# Designing an antibody Fv against ZapA

The target was cell division protein ZapA from Bacteroidota: MEERSINVEVAGRAYPLTIHQAEEVNVRRAVDEINESMARFKAGFPLTDKQDLLAMAALEVTVRALNSNAARQEAEAAAALVEEIDRMLGDLRS

The starting Fv, numbered sequentially along each chain: VH: QVQLQESGPGLVAPSQSLSITCTVSGFTHIFYEDNWVRQPPGKGLEWLGMINTPGSTNYNSALKSRLSISKDNSKSQVFLKMNSLHTDDTARYYCARQTYEFKVYWGQGTTLTVSS VL: DIVLTQSPASLSASVGETVTITCRASGNVDGYLAWYQQKQGKSPQLLVYYASNLADGVPSRFSGSGSGTQYSLKINSLQPDDFGSYYCQHSYNKQVTFGGGTKLEIK

Modelled complex:
């Protein structure tokens, strides 16, 4: 379990982070998503300052993550039901 | 669907103040920029200022000493106030709402005449 | 503040012709330039955003181009419904400015 020091840039500012090595891919992806969301909002709202752009990006990314978690939970519940039906059919054959 | 409608006084005397209300309906996005734009008869468009979702404002630098833009989220209304009116302020006044998906919704505008 | 100069101020053309309207900025607007169409007695309508992207529902005979300080709107195969006024608009550095407009009249 190794820690790493990385530098990431969010909203034009550099942040040194100490992270678990296994999380580096997700941390870098999160940084990219925040910066990409800010770029889209800046293109659409060119009069909006950087603090507001960051707030907008944070809200967008967080709502998307929450919606994705709900969809995954529904898929897991459906998969569990299919497995239960398959076990019931297997018991009837034996 | 999305509708913007301006409501204002129509006729105002010089040196008095203008208040125009923009009422927004059917809008479902959280984030927006609302702009006020005017057009004198037979002339081009002039930007007056904006207010966004958090309430931050920017104003046309030539007019900013006379302008105030505010909003009431509970009523879905945006307000333009302009003080010390001149006859040159005679124009059609529009509100417009822009989304980050590059959709811009315009009201039909309301005419202001500044005359003695 | 950045000033936008449109050319020409007025233009007459026939149905089926191709026309180009130009917009010159007094300083770099970094592609934050839009084009609006305004038909007589109507509110403006967005045609092009971010220099070259067509707004939803805008026919492909419209196109925008340019960068830095020089931008153009091109209308291929003019239709009777295309006459009216056209405005460029920048939204750079916390200010919005419209160009002076171009009136397009059908011959």
């Amino acid at each position: 379990m190794e820690e790493r020091s990385i530098n990431v840039e969010v909203a034009g500012r550099a942040y040194p982070l100490t992270i678990h090595q296994a999380e580096e891919v997700n941390v870098r992806r999160a940084v990219d998503e925040i910066n990409e969301s800010m770029a889209r909002f800046k293109a659409g709202f060119p009069l909006t300052d950087k603090q507001d752009l960051l707030a907008m990006a944070a809200l967008e990314v967080t709502v998307r993550a929450l919606n994705s978690n709900a969809a995954r939970q529904e898929a897991e519940a459906a998969a569990a039901l299919v497995e239960e039906i398959d076990r019931m059919l297997g018991d009837l054959r034996s | 669907q999305v509708q913007l409608q301006e409501s204002g006084p129509g006729l105002v005397a010089p040196s008095q103040s203008l208040s125009i209300t923009c009422t927004v309906s059917g809008f479902t996005h959280i984030f927006y920029e609302d702009n006020w734009v005017r057009q004198p008869p037979g002339k081009g468009l002039e930007w007056l200022g904006m207010i966004n979702t958090p309430g931050s404002t920017n104003y046309n630098s030539a007019l900013k000493s006379r302008l105030s833009i505010s909003k009431d989220n509970s009523k879905s209304q945006v307000f333009l106030k302009m003080n010390s009116l001149h006859t040159d302020d005679t124009a059609r006044y529009y509100c417009a709402r822009q989304t980050y998906e590059f959709k811009v919704y315009w009201g039909q505008g309301t005419t202001l005449t500044v005359s003695s | 503040d950045i000033v936008l100069t449109q050319s020409p101020a007025s233009l007459s053309a026939s149905v089926g012709e191709t026309v180009t309207i130009t917009c010159r900025a007094s300083g770099n607007v970094d592609g934050y330039l839009a084009w609006y169409q305004q038909k007589q007695g109507k509110s403006p309508q967005l045609l092009v955003y971010y220099a070259s992207n067509l707004a939803d529902g805008v026919p492909s005979r419209f196109s925008g181009s340019g960068s830095g300080t020089q931008y153009s709107l091109k209308i291929n195969s003019l239709q009777p419904d295309d006459f009216g006024s056209y405005y460029c608009q920048h939204s750079y550095n916390k200010q919005v400015t419209f160009g002076g407009g171009t009136k397009l009249e059908i011959k």

All structures and binding effects described here were computed, and none was tested experimentally.

## CDR-L3 and the target loop

The first mutant, Q to D at position 95 of VL, came out level with the starting design in the prediction. Both side chains only grazed the target's L47, so the shorter, charged residue apparently had little to disturb. The starting design remained the incumbent.

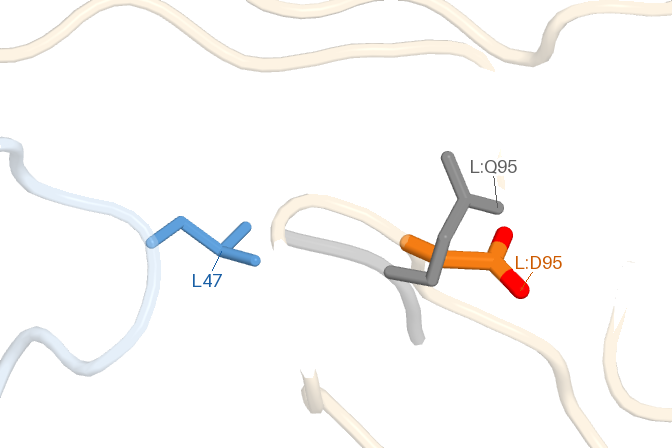
Q to D at VL position 95 near the target's L47, with the old side chain gray, the new one orange and target residues blue. Throughout, dashed lines are the polar contacts of just the one model drawn; a bond that most other predictions lack is treated as absent in the text.

## The target helices and the loop between them

Replacing P with F at position 54 of VH was predicted to improve binding greatly. The proline in CDR-H2 had rested against the target's D52 and M56. Phenylalanine kept those contacts and extended to A55 and L59, probably covering a nonpolar stretch of helix that the compact proline could not span. This mutant became the incumbent.

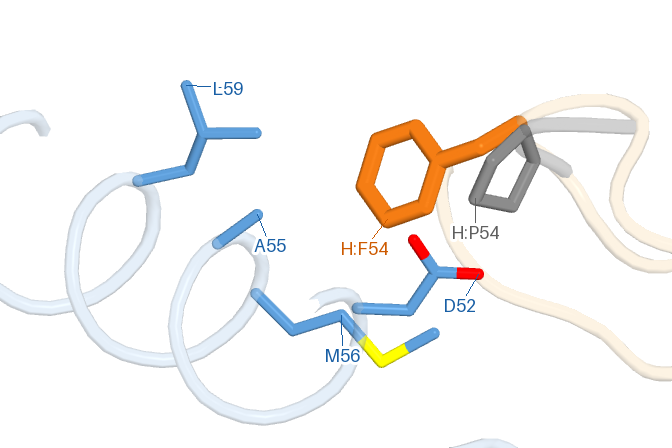
P to F at VH position 54, with the target's D52, A55, M56 and L59.

F to Y at position 31 of VH made no real difference in silico. Either ring in CDR-H1 lay against the target's F41, F45, M56 and L59, suggesting that the patch could accommodate a hydroxyl. Elsewhere, VH Y100 gained contact and a hydrogen bond with the target's R40, and VL K94 reached its L47, without a net benefit. F31 stayed.

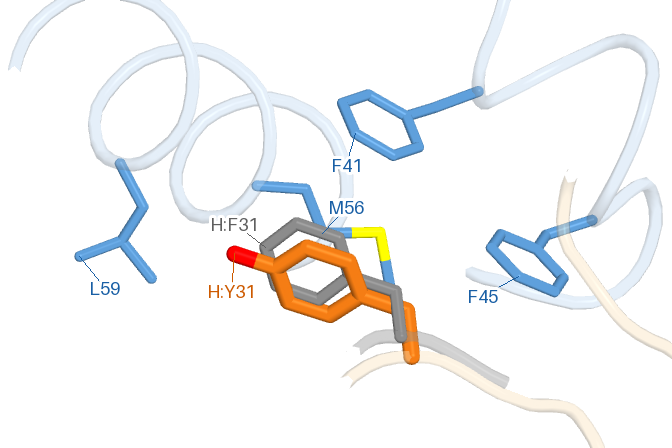
F to Y at VH position 31, with the target's F41, F45, M56 and L59.

With Y to G at position 50 of VL, the calculation showed no preference. The tyrosine in CDR-L2 had leaned on the target's A43, whereas glycine made no lasting contact. That interaction seemed dispensable, though the incumbent kept its tyrosine.

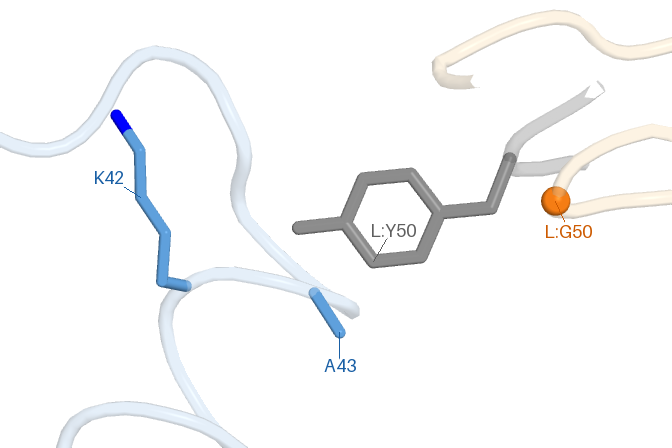
Y to G at VL position 50, with the target's K42 and A43.

S to E at position 56 of VH was strongly disfavored by the calculation. Serine had hydrogen-bonded to the target's D52. Glutamate gave up that bond and brought a negative charge close to both D49 and D52 of the target. Repulsion likely compounded the loss, and the serine was retained.

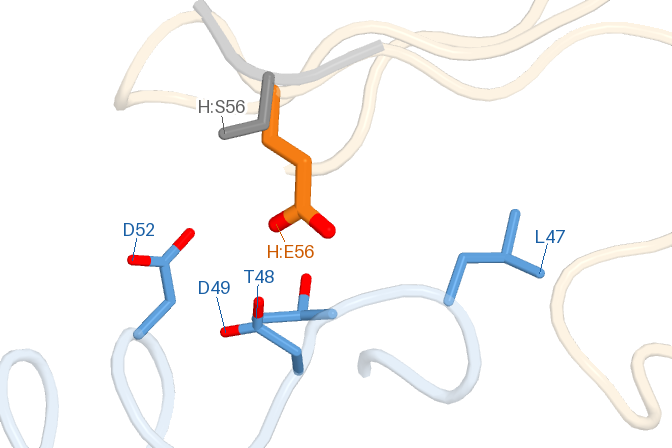
S to E at VH position 56, with the old binder overlaid on the new pose and the target's L47, T48, D49 and D52.

The mutant carrying Y to H at position 100 of VH performed about as well as the incumbent in silico. The smaller ring in CDR-H3 still met the target's F41 and F45, which may explain the tolerance, although VH M50 lost contact with the target's L47. The replacement was not adopted.

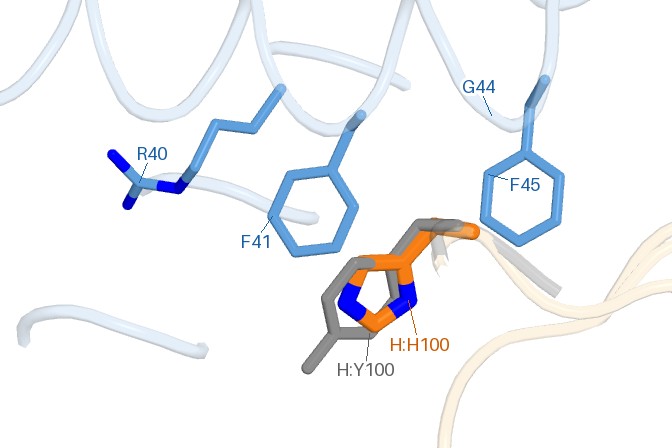
Y to H at VH position 100, with the target's R40, F41, G44 and F45.

## Around the target's P46 and L47

A double mutant, N to Q at position 58 of VH and G to S at position 31 of VL, came out ahead in the prediction. VH N58 had hydrogen-bonded to the backbone of the target's L47, while glutamine merely brushed that residue in this model. VL position 31 had no consistent target contact before or after.

The replaced residues' own contacts therefore did not explain the gain. It may have come through VL K94, which now touched the target's L47 and hydrogen-bonded to the backbone of its P46. Neither replacement could be credited alone, and both entered the incumbent.

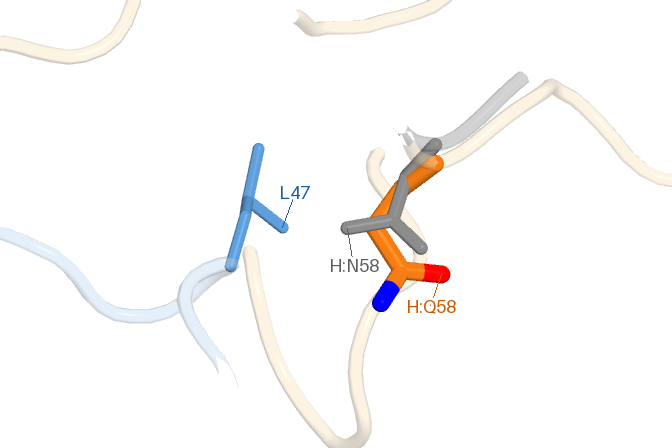
N to Q at VH position 58, with the target's L47.

Next, S to I at position 91 of VL outperformed that incumbent in silico. Serine had contacted the target's P46; isoleucine reached L47 as well. A branched hydrocarbon plausibly fitted these nonpolar loop residues better than a small hydroxyl group did. VL Y50 also gained contact with the target's A43, including a hydrogen bond to its backbone. The isoleucine was carried forward.

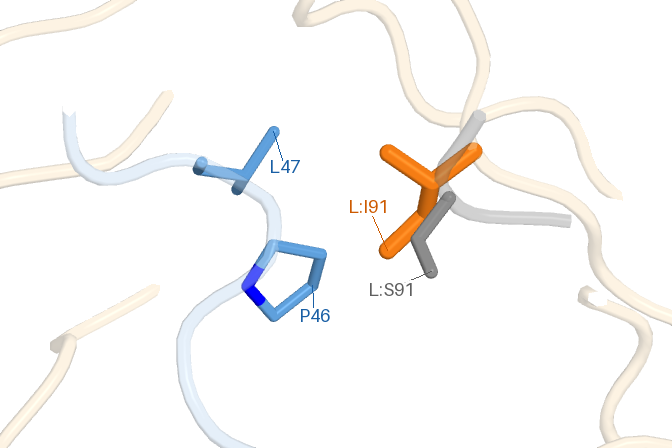
S to I at VL position 91, with the old binder overlaid on the new pose and the target's P46 and L47.

N to Y at position 35 of VH left predicted binding essentially unchanged. Asparagine had hardly reached the target's L47, and tyrosine settled against it. With that leucine already well surrounded, another neighbor perhaps added little. N35 remained.

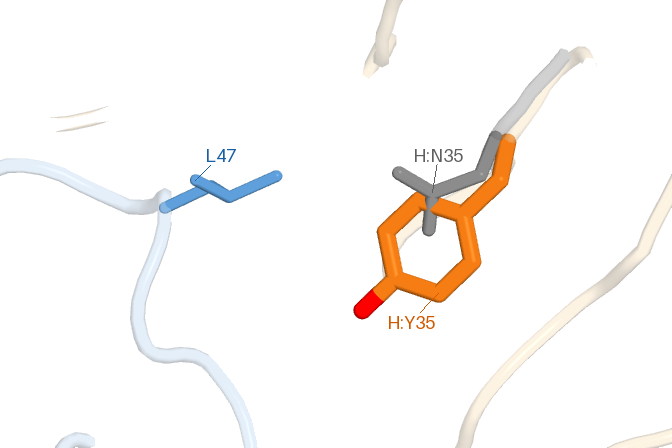
N to Y at VH position 35, with the target's L47.

## CDR-L1 and CDR-L3

Y to R at position 32 of VL was neither favored nor disfavored by the calculation. The tyrosine had touched the target's P46 in the starting design but had no persistent contact in the incumbent. Arginine found none either, and was set aside.

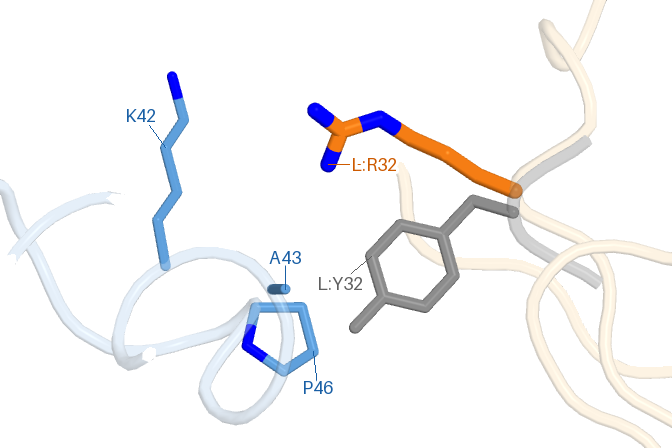
Y to R at VL position 32, with the target's K42, A43 and P46.

At the same VL site, Y to N at position 32 also tied with the incumbent in the prediction. Asparagine likewise stayed clear of the target. Since aromatic, charged and small polar residues all fared alike, the position seemed to contribute little. Y32 was kept.

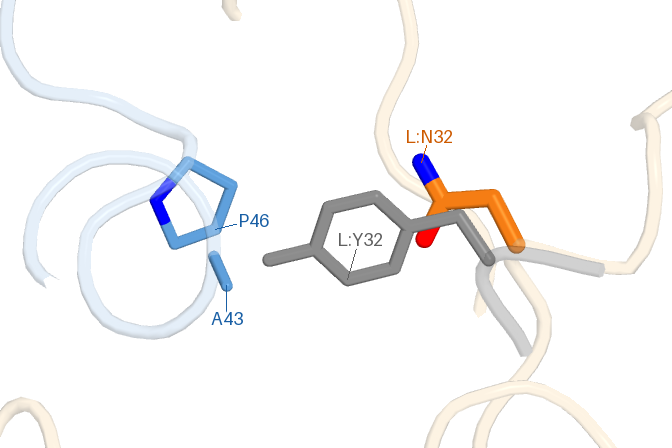
Y to N at VL position 32, with the target's A43 and P46.

Combining Y to R at position 32 with K to P at position 94, both in VL, was predicted to impair binding severely. R32 again did not engage the target. K94 had lain against the target's L47 and hydrogen-bonded to the backbone of its P46 and T48; proline, which cannot donate hydrogen bonds, only skimmed L47.

The changes spread to VH, where E33 lost its contact and backbone bond with the target's L47, and N52 lost its bond to the target's T48. A new bond from VL N93 to the L47 backbone did not compensate. Because R32 alone had been neutral, the proline was the likely cause, perhaps also by reshaping CDR-L3. The incumbent stood.

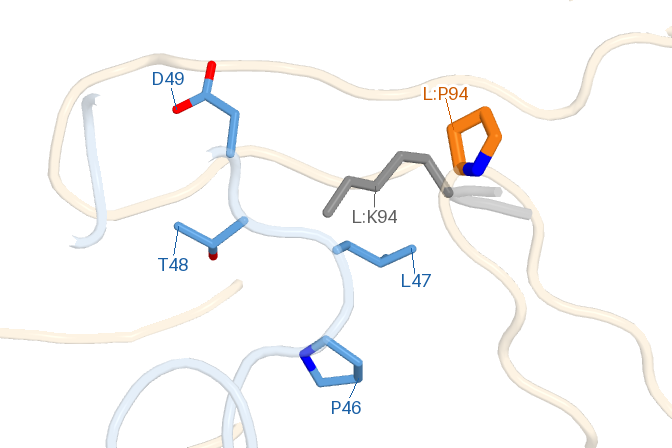
K to P at VL position 94, with the target's P46, L47, T48 and D49.

## The target helices and their flanks

Y to R at position 100 of VH had little effect on predicted binding. Arginine preserved the contacts with the target's F41 and F45 and formed a salt bridge with its E60, but also pressed against the target's positively charged R40. Attraction and repulsion may have canceled. Tyrosine stayed, although all the residues tried here had reached the same phenylalanines.

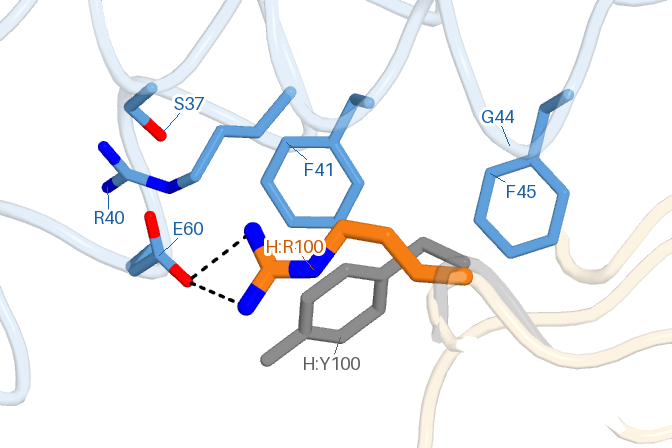
Y to R at VH position 100, with the target's R40, F41, F45 and E60 among the residues drawn.

In silico, Y to H at position 50 of VL was on a par with the incumbent. Histidine still touched the target's A43 but lacked tyrosine's hydrogen bond to its backbone. As with glycine earlier, this edge of the interface appeared forgiving, and the incumbent was unchanged.

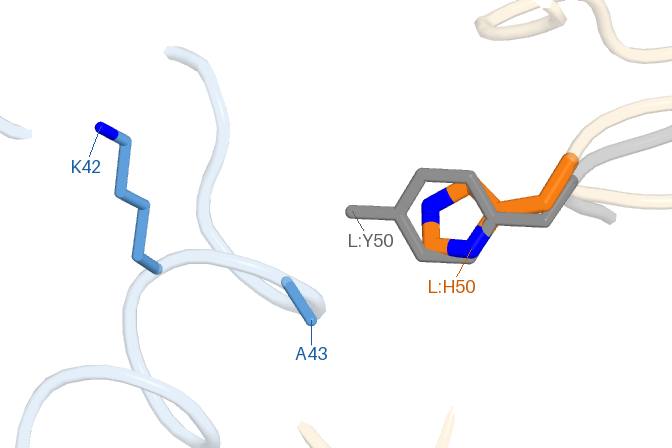
Y to H at VL position 50, with the target's K42 and A43.

The pair E to T at position 33 and F to L at position 54, both in VH, came out behind in the prediction. E33 had contacted the target's F45 and L47 and hydrogen-bonded to the L47 backbone and to both the backbone and side chain of T48. Threonine retained only the F45 contact. Leucine at 54 still met the target's D52 and M56 but no longer reached A55 or L59.

VH W47, VH N52 and VL K94 also lost interactions with the target's L47, T48 and P46, respectively, while VH Y100 gained a hydrogen bond to its E60. Either replacement could have caused the decline, and neither was kept.

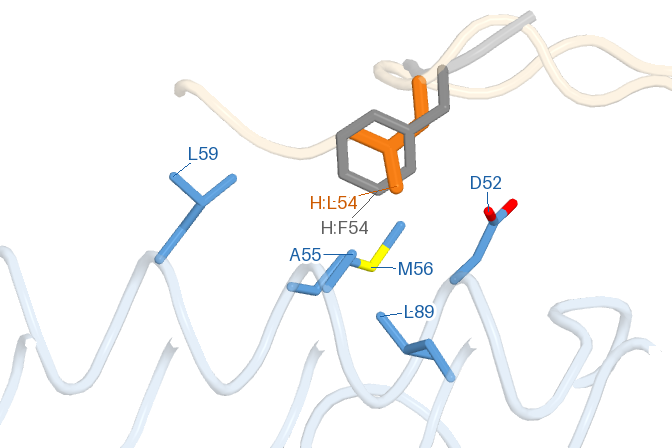
F to L at VH position 54, with the target's D52, A55, M56 and L59 among the residues drawn.

## What the target asked of a binder

The best design carried P to F at position 54 and N to Q at position 58 in VH, with G to S at position 31 and S to I at position 91 in VL: VH: QVQLQESGPGLVAPSQSLSITCTVSGFTHIFYEDNWVRQPPGKGLEWLGMINTFGSTQYNSALKSRLSISKDNSKSQVFLKMNSLHTDDTARYYCARQTYEFKVYWGQGTTLTVSS VL: DIVLTQSPASLSASVGETVTITCRASGNVDSYLAWYQQKQGKSPQLLVYYASNLADGVPSRFSGSGSGTQYSLKINSLQPDDFGSYYCQHIYNKQVTFGGGTKLEIK

It far outperformed the starting design in silico, though its modeled interface was only moderately confident. In this model, VH Q58 did lie against the target's L47 and hydrogen-bond to its backbone.

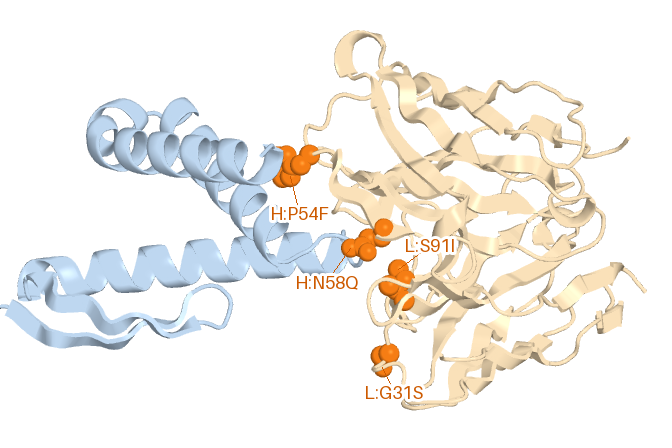
The final complex, with the target pale blue, the binder pale orange and side chains that differed from the start as orange spheres.

The predictions favored broad nonpolar cover on the target's helices: phenylalanine at VH 54 over A55, M56 and L59, and an aromatic ring at VH 31 beside F41 and F45. At the target's P46 and L47, they favored hydrophobic isoleucine at VL 91 and the retention of hydrogen-bonding partners for the loop, notably VL K94 and probably VH E33. A small, neutral donor at VH 56 suited the target's D52. VL 32, 50 and 95 and VH 35 and 100 tolerated the replacements tried, without gain.

The calculations argued against negative charge beside the target's D49 and D52, proline at VL 94, and shrinking VH 33 and 54 together.